# Tuning a minibinder against a nucleotidyltransferase domain

The target, a nucleotidyltransferase domain-containing protein: MRVERVLREFVEECKKRFGENLVSVVLFGSRVKGYASEFSDYDVLIIAKDLPDIKERLDLVSSIEDKIFEKYRIKISSILLEPEEIFEPINPLLFGVLTGHKVLFGREKFNENLSKAKKWIDKMDPVYFEGGREWRIKDLI

The starting binder, 67 residues long: QKMTLKKARKLAEILLKKYGAPTFAEGIKDIYPRYNTAEAIAEFIRNATLEQLKKASDAVLDFVAAQ

Modelled complex:
């Protein structure tokens, strides 16, 4: 499929930008959960180590997003976080990702980081609410 | 400091997702107190000017740093 090739190219650009610091790239949101229109963005979580301050991160990912849009007219909307900003301590964004996602890169590292969050999730038994539906997060890991 | 409207909106969206609506609302309560729910904050981010987005994001970051 054409979009799968575009997403692979997006991952390759991330690898060039972050090198060994790139941990995982994860598709989530409406394109995975089945309620996307043809105009919906592709929501992507990029997990990488040793990132600059959050304002400076905007340029790191926007150039890649713009390159993909210019070439393919596919809009990728990404968020760039360190593992420490989402897994431990846990960020509620992780719950929204876990309800429907596809790992594009770094499945083993993504699973490893989830295991760090598992103790907290098992203990706190968090519930996530979205779209009129309730999710018991520990059932998703 | 070359912040475009597109970048300023993206930053605010990231902060909302990263910290959540209660934290965002608390950060901006002294400057934009009516935007105190997730839906209201999302509407603010969609419609705000560049200067409003910069003020809001700086306020949220200052609040978080003070915690």
């Amino acid at each position: 499929m054409r979009v799968e090739r575009v997403l692979r190219e997006f991952v390759e650009e991330c690898k060039k930008r972050f090198g060994e610091n790139l941990v995982s790239v994860v598709l989530f949101g409406s394109r995975v959960k089945g309620y996307a229109s043809e105009f919906s963005d592709y929501d992507v979580l990029i997990i990488a180590k040793d990132l600059p301050d959050i304002k400076e991160r905007l340029d790191l990912v926007s150039s890649i997003e713009d390159k993909i849009f210019e070439k393919y007219r596919i809009k990728i909307s990404s968020i760039l976080l360190e593992p420490e900003e989402i897994f431990e301590p846990i960020n509620p964004l992780l719950f929204g990702v876990l309800t429907g996602h596809k790992v594009l890169f770094g499945r083993e590292k993504f699973n490893e980081n989830l295991s760090k969050a598992k103790k907290w999730i098992d203990k706190m038994d968090p519930v996530y609410f979205e779209g009129g539906r309730e999710w018991r997060i520990k059932d998703l890991i | 400091q070359k912040m475009t409207l597109k970048k300023a909106r993206k930053l605010a969206e990231i902060l909302l997702k990263k910290y959540g609506a209660p934290t965002f609302a608390e950060g901006i309560k002294d400057i934009y107190p009516r935007y105190n729910t997730a839906e209201a904050i999302a509407e603010f981010i969609r419609n705000a000017t560049l200067e409003q987005l910069k003020k809001a994001s700086d306020a949220v970051l200052d609040f978080v740093a003070a915690q």

The site spans a target helix carrying Ile54, Lys55, Leu58 and Asp59, and a neighboring strand carrying Ser78, Ile79 and Leu81. The binder meets it mainly with helix 1, while helix 4 contributes Asp58 and Leu61.

All structures and binding changes here are computed predictions, unconfirmed by measurement. Each trial mutates the best design so far, called the parent.

## The lysines of helix 1 and their neighbors

Trial 1 changes Lys10 to Met and Asp58 to Glu, and the predicted interaction loses a great deal of strength against the parent. Binder Lys10 forms a salt bridge with target Glu65 and a hydrogen bond to the target's Ser78 backbone, and methionine can do neither. Glutamate keeps the charge that pairs with target Lys55, but reaches farther. The variant has no reliable pose, so its contacts are unknown.

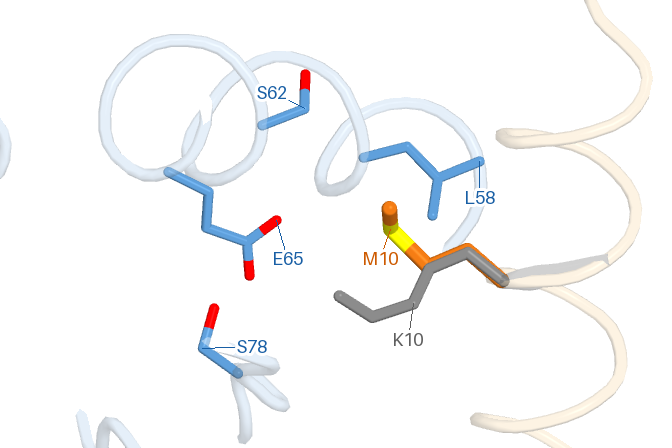
Lys10 to Met, overlaid on the parent's pose near target Glu65 and Ser78, with the old side chain gray, the new one orange and target residues blue. Dashes in these pictures mark polar contacts in a single prediction; only those that persist from model to model count as bonds in the text.

Trial 2 takes Lys7 to Arg and Lys17 to Ile, a pair that seems unfavorable to predicted binding. In the parent, Lys7 pairs with target Asp59 and Lys17 lies against target Ile79. Both replacements look chemically reasonable, but the variant's placement is uncertain and the contacts offer no explanation.

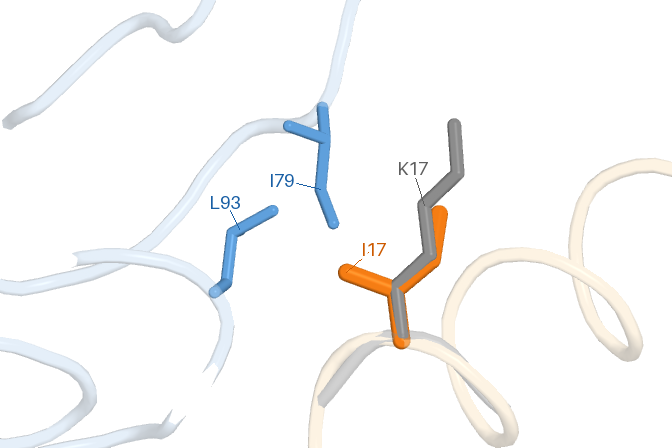
Lys17 to Ile, overlaid on the parent's pose beside target Ile79 and Leu93.

Trial 3, Ile14 to Phe with Lys17 to Thr, is predicted to be a major setback. Both original side chains rest on target Ile79, and the variant finds no convincing fit. A phenyl ring may crowd the strand, while threonine is short and a poor helix former.

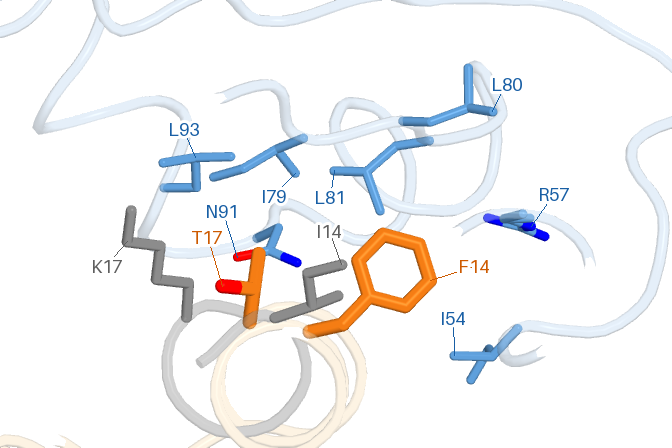
Ile14 to Phe and Lys17 to Thr, near target Ile79, Leu81 and Leu93.

In trial 4, the binder with Lys10 to Val and Asp58 to Ser is a weaker predicted hit than the parent. No dependable pose emerges. Neither replacement is charged, so losing the salt bridges to target Glu65 and Lys55 is a plausible cause.

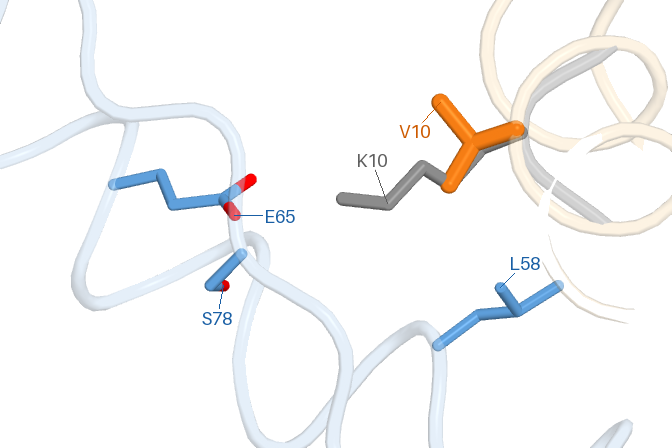
Lys10 to Val, overlaid on the parent's pose near target Leu58, Glu65 and Ser78.

Trial 5 changes Gln1 to Ser and Lys10 to Arg, and the modeled interaction gains greatly in strength. Arg10 gives up the salt bridge to target Glu65, but keeps the contact with target Leu58 and the bond to the Ser78 backbone, and adds a hydrogen bond to target Ser77. Its guanidinium group offers several donors, which may suit this strand edge.

Elsewhere, binder Lys18 loses both a close approach to the like-charged target Arg57 and a backbone bond to target Asn91. Position 1 makes no steady contact before or after, so Arg10 is the likelier contributor, though it is not tested alone. Both mutations enter the parent.

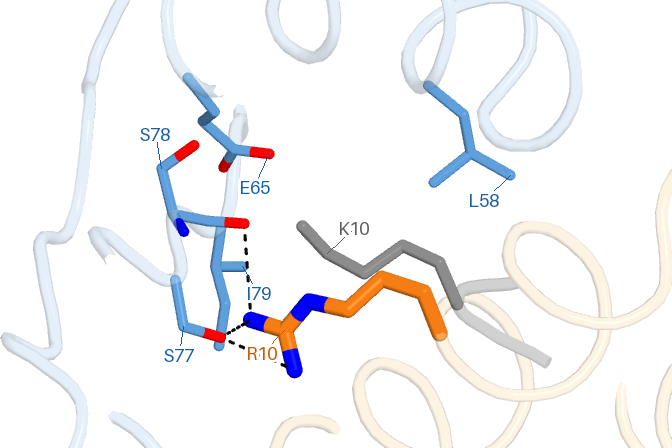
Lys10 to Arg, beside target Leu58, Glu65, Ser77 and Ser78.

## Helices 3 and 4

Trial 6 pairs Glu39 to Ile with Leu61 to Met, which appears unfavorable to computed binding. Binder Leu61 sits against target Ile54, whereas the more flexible methionine only grazes target Ile54 and Lys55. Looser packing could explain the loss, although position 39, with no steady target contact, might matter indirectly.

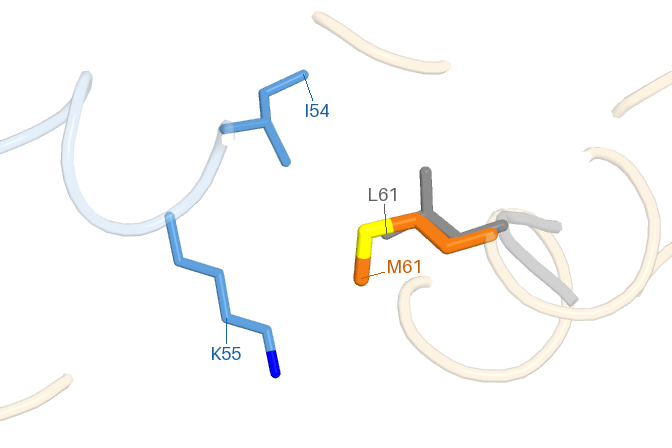
Leu61 to Met, next to target Ile54 and Lys55.

Trial 7, Glu43 to Ala with Gln52 to Glu, is likely an improvement in predicted binding. Neither binder position touches the target consistently, before or after, so contacts do not explain the gain. Alanine's preference for helices may help the fold. Both mutations are carried forward.

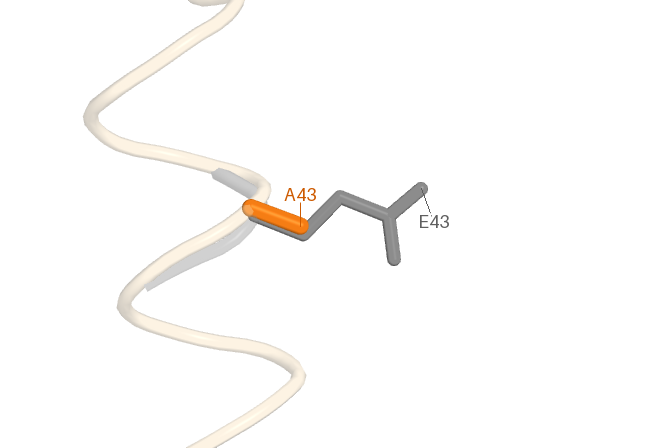
Glu43 to Ala, with no target residue close enough to draw.

## The target-facing side of helix 1

In trial 8, the binder with Arg10 to Ile and Leu11 to Tyr is a much weaker predicted hit, with no trustworthy pose. Isoleucine cannot reproduce arginine's hydrogen bonds to target Ser77 and Ser78. Tyrosine also brings a large ring to the spot where binder Leu11 meets target Ile54, and may not fit.

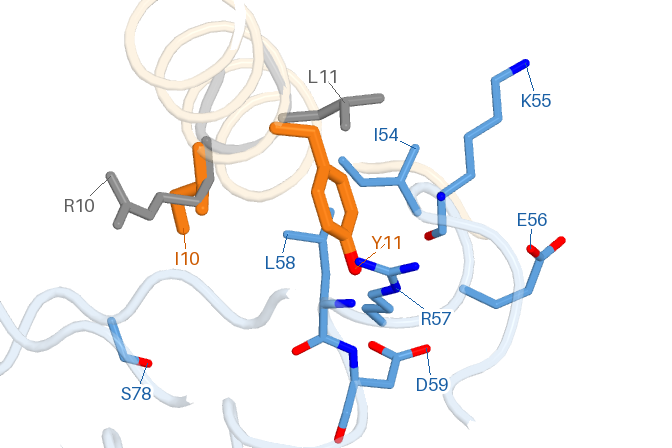
Arg10 to Ile and Leu11 to Tyr, overlaid on the parent's pose near target Ile54, Leu58 and Ser78.

Trial 9 changes Ile14 to Leu and Leu15 to Met, and the predicted interaction loses strength sharply. In the parent, Ile14 leans on target Ile79 and Leu15 just brushes target Ile54. Both mutations preserve hydrophobicity, yet the variant cannot be placed with confidence. Shape may matter as much as greasiness here.

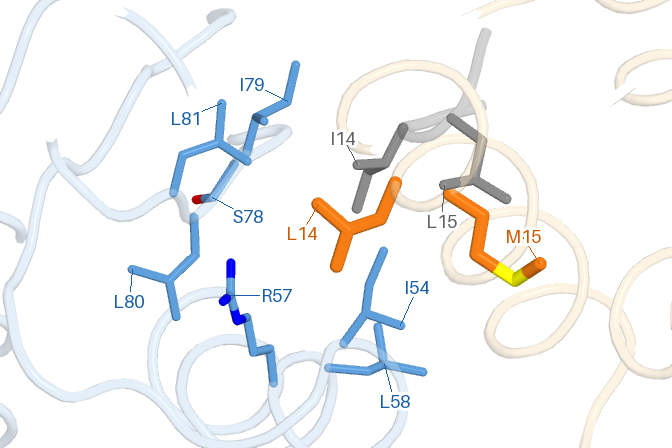
Ile14 to Leu and Leu15 to Met, near target Ile54 and Ile79.

Trial 10 takes Ile14 to His and Lys18 to His, which seems strongly unfavorable to modeled binding. The pose is unresolved. One polar ring replaces the hydrophobic partner of target Ile79. The other, mostly uncharged, replaces a lysine that lies along target Leu81 and pairs with target Glu85.

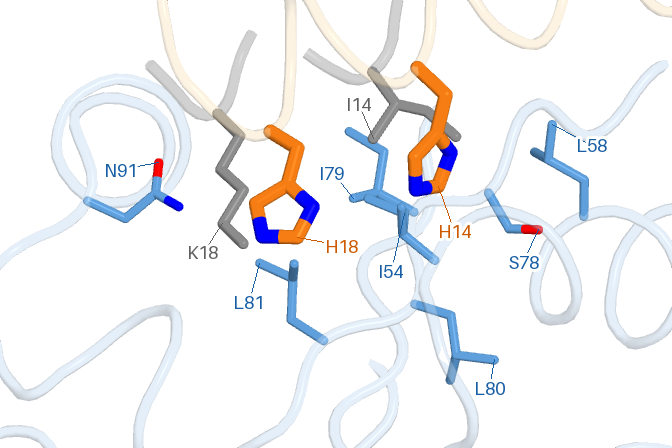
Ile14 to His and Lys18 to His, near target Ile79, Leu81 and Asn91.

Trial 11, Leu15 to Ile with Asp58 to Tyr, is expected to be a large setback, and it yields no clear binding mode. Tyrosine cannot form binder Asp58's salt bridge with target Lys55. Isoleucine's branch near the backbone could also disturb helix 1 beside target Ile54.

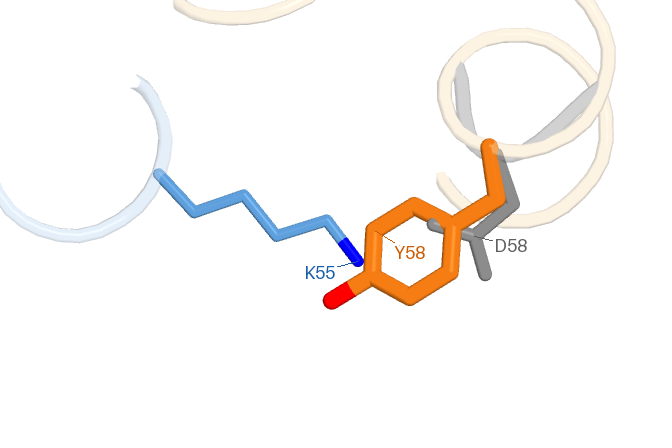
Asp58 to Tyr, overlaid on the parent's pose beside target Lys55.

In trial 12, the binder with Arg10 to Glu and Lys18 to Asp is a far weaker predicted hit, without a settled pose. Both charges are reversed. Glutamate lacks arginine's donors for the target strand, and aspartate would put a negative charge where the parent pairs with target Glu85.

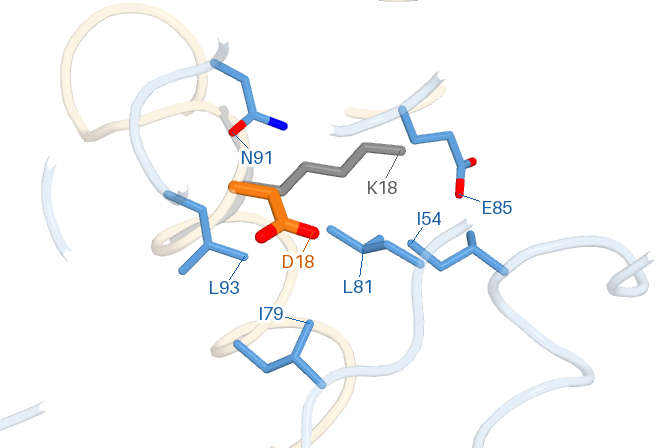
Lys18 to Asp, overlaid on the parent's pose near target Leu81 and Glu85.

Trial 13 changes Lys7 to Tyr and Leu11 to Ala, and the computed interaction loses much of the parent's strength. The variant's position is uncertain. Tyrosine cannot keep binder Lys7's salt bridge to target Asp59, and alanine is probably too short to cover target Ile54.

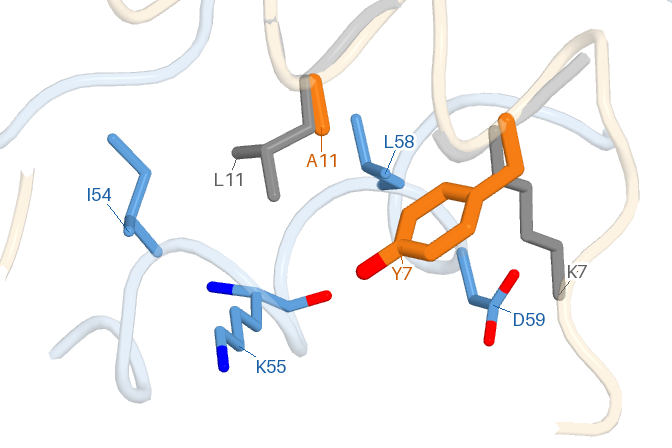
Lys7 to Tyr and Leu11 to Ala, overlaid on the parent's pose near target Ile54, Leu58 and Asp59.

## The end of helix 1 and the target's Leu93

Trial 14 pairs Lys17 to Glu with Lys18 to Ile, which seems favorable to predicted binding. Glu17 keeps the contact with target Ile79 and also lies against target Phe28 and Leu93. Ile18 nestles against target Ile79 and Leu81, and the backbone hydrogen bond to target Leu93 shifts from binder position 17 to 18.

Two salt bridges disappear: binder Lys18 to target Glu85, and binder Lys6 to target Asp66. Better coverage of this hydrophobic patch may outweigh them, though neither mutation can be credited alone. Both join the parent.

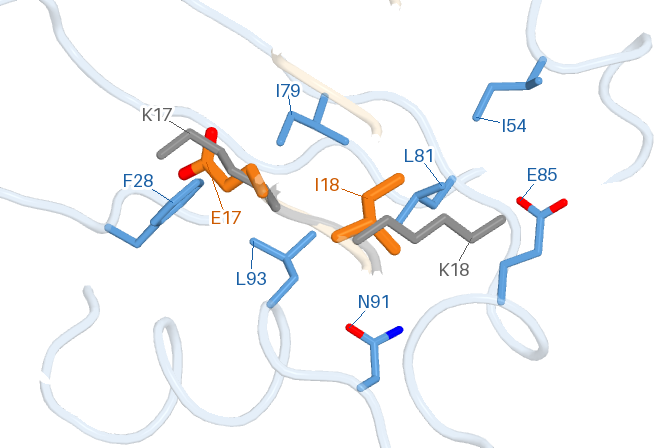
Lys17 to Glu and Lys18 to Ile, among target Phe28, Ile79, Leu81, Glu85 and Leu93.

Trial 15, Arg10 to Lys with Glu17 to Phe, is predicted to be a severe setback. Lys10 regains the salt bridge to target Glu65 but loses the hydrogen bond to target Ser77. Phe17 trades target Phe28 for Pro92, and binder Ile18 loses its Ile79 contact and its backbone bond to Leu93. Binder Met3 picks up target Leu58, but the grip along the strand appears looser.

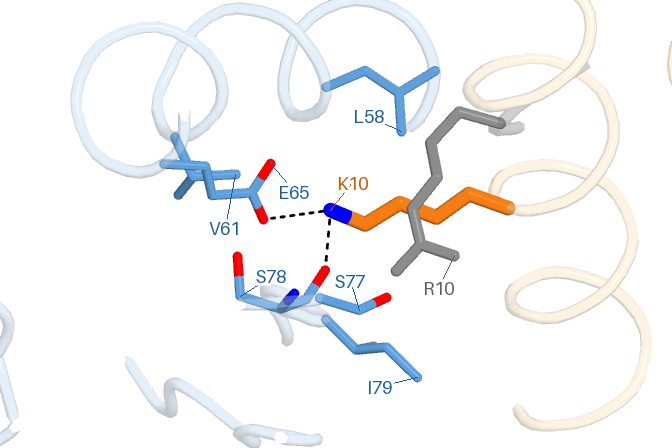
Arg10 to Lys, near target Glu65, Ser77 and Ser78.

In trial 16, the binder with Leu11 to Ile and Ile18 to Met is a weaker predicted hit than the parent. Ile11 contacts target Lys55 and Leu58 instead of Ile54. Met18 keeps only target Leu81, and binder Glu17 lets go of target Phe28 and Leu93. Binder Leu61 gains a contact with target Lys55, which apparently does not make up for these losses.

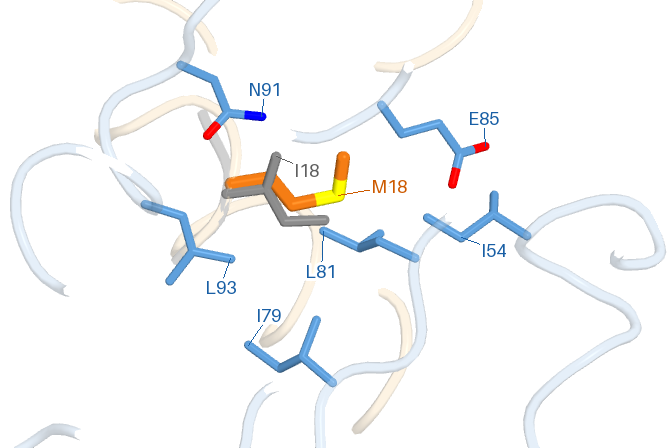
Ile18 to Met, near target Ile79, Leu81 and Leu93.

## The whole interface

The best design comes from trial 14 and carries Ser1, Arg10, Glu17, Ile18, Ala43 and Glu52. It is predicted to bind far better than the start, with a confidently modeled interface in which Ser1 also hydrogen-bonds to target Asp59.

Its sequence: SKMTLKKARRLAEILLEIYGAPTFAEGIKDIYPRYNTAEAIAAFIRNATLEELKKASDAVLDFVAAQ

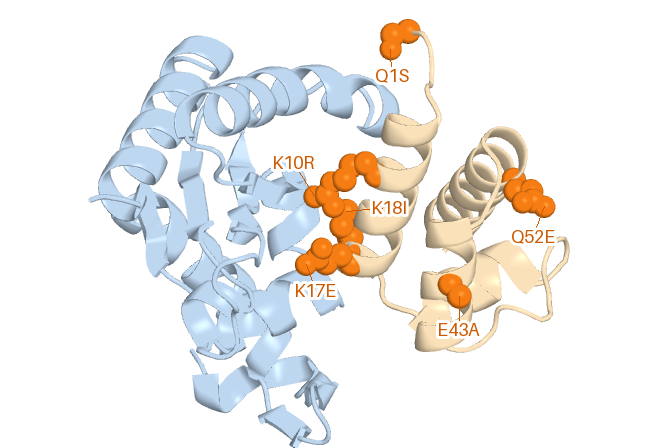
The final complex, with the target pale blue, the binder pale orange and side chains that differ from the start as orange spheres.

Because the mutations come in pairs, preferences at single positions are inferences. The predictions favor an aliphatic face on the binder: Leu11 and Leu61 against target Ile54, Ile14 against target Ile79, and Ile18 against target Ile79 and Leu81. Binder Glu17 extends this coverage to target Phe28 and Leu93, and the backbone of Ile18 bonds to that of Leu93.

Around that face, they favor a long hydrogen-bond donor at binder position 10, preferably arginine, for target Ser77 and the Ser78 backbone. They also favor binder Lys7 opposite target Asp59 and binder Asp58 opposite target Lys55, while the salt bridges to target Glu65, Asp66 and Glu85 appear dispensable.

The predictions disfavor variants with a hydrophobic or acidic residue at binder position 10, or a ring at 11, 14 or 17. Even conservative swaps at 11, 14, 18 and 61 appear only in variants predicted to bind less well, which suggests that this target wants hydrophobic side chains of the right shape.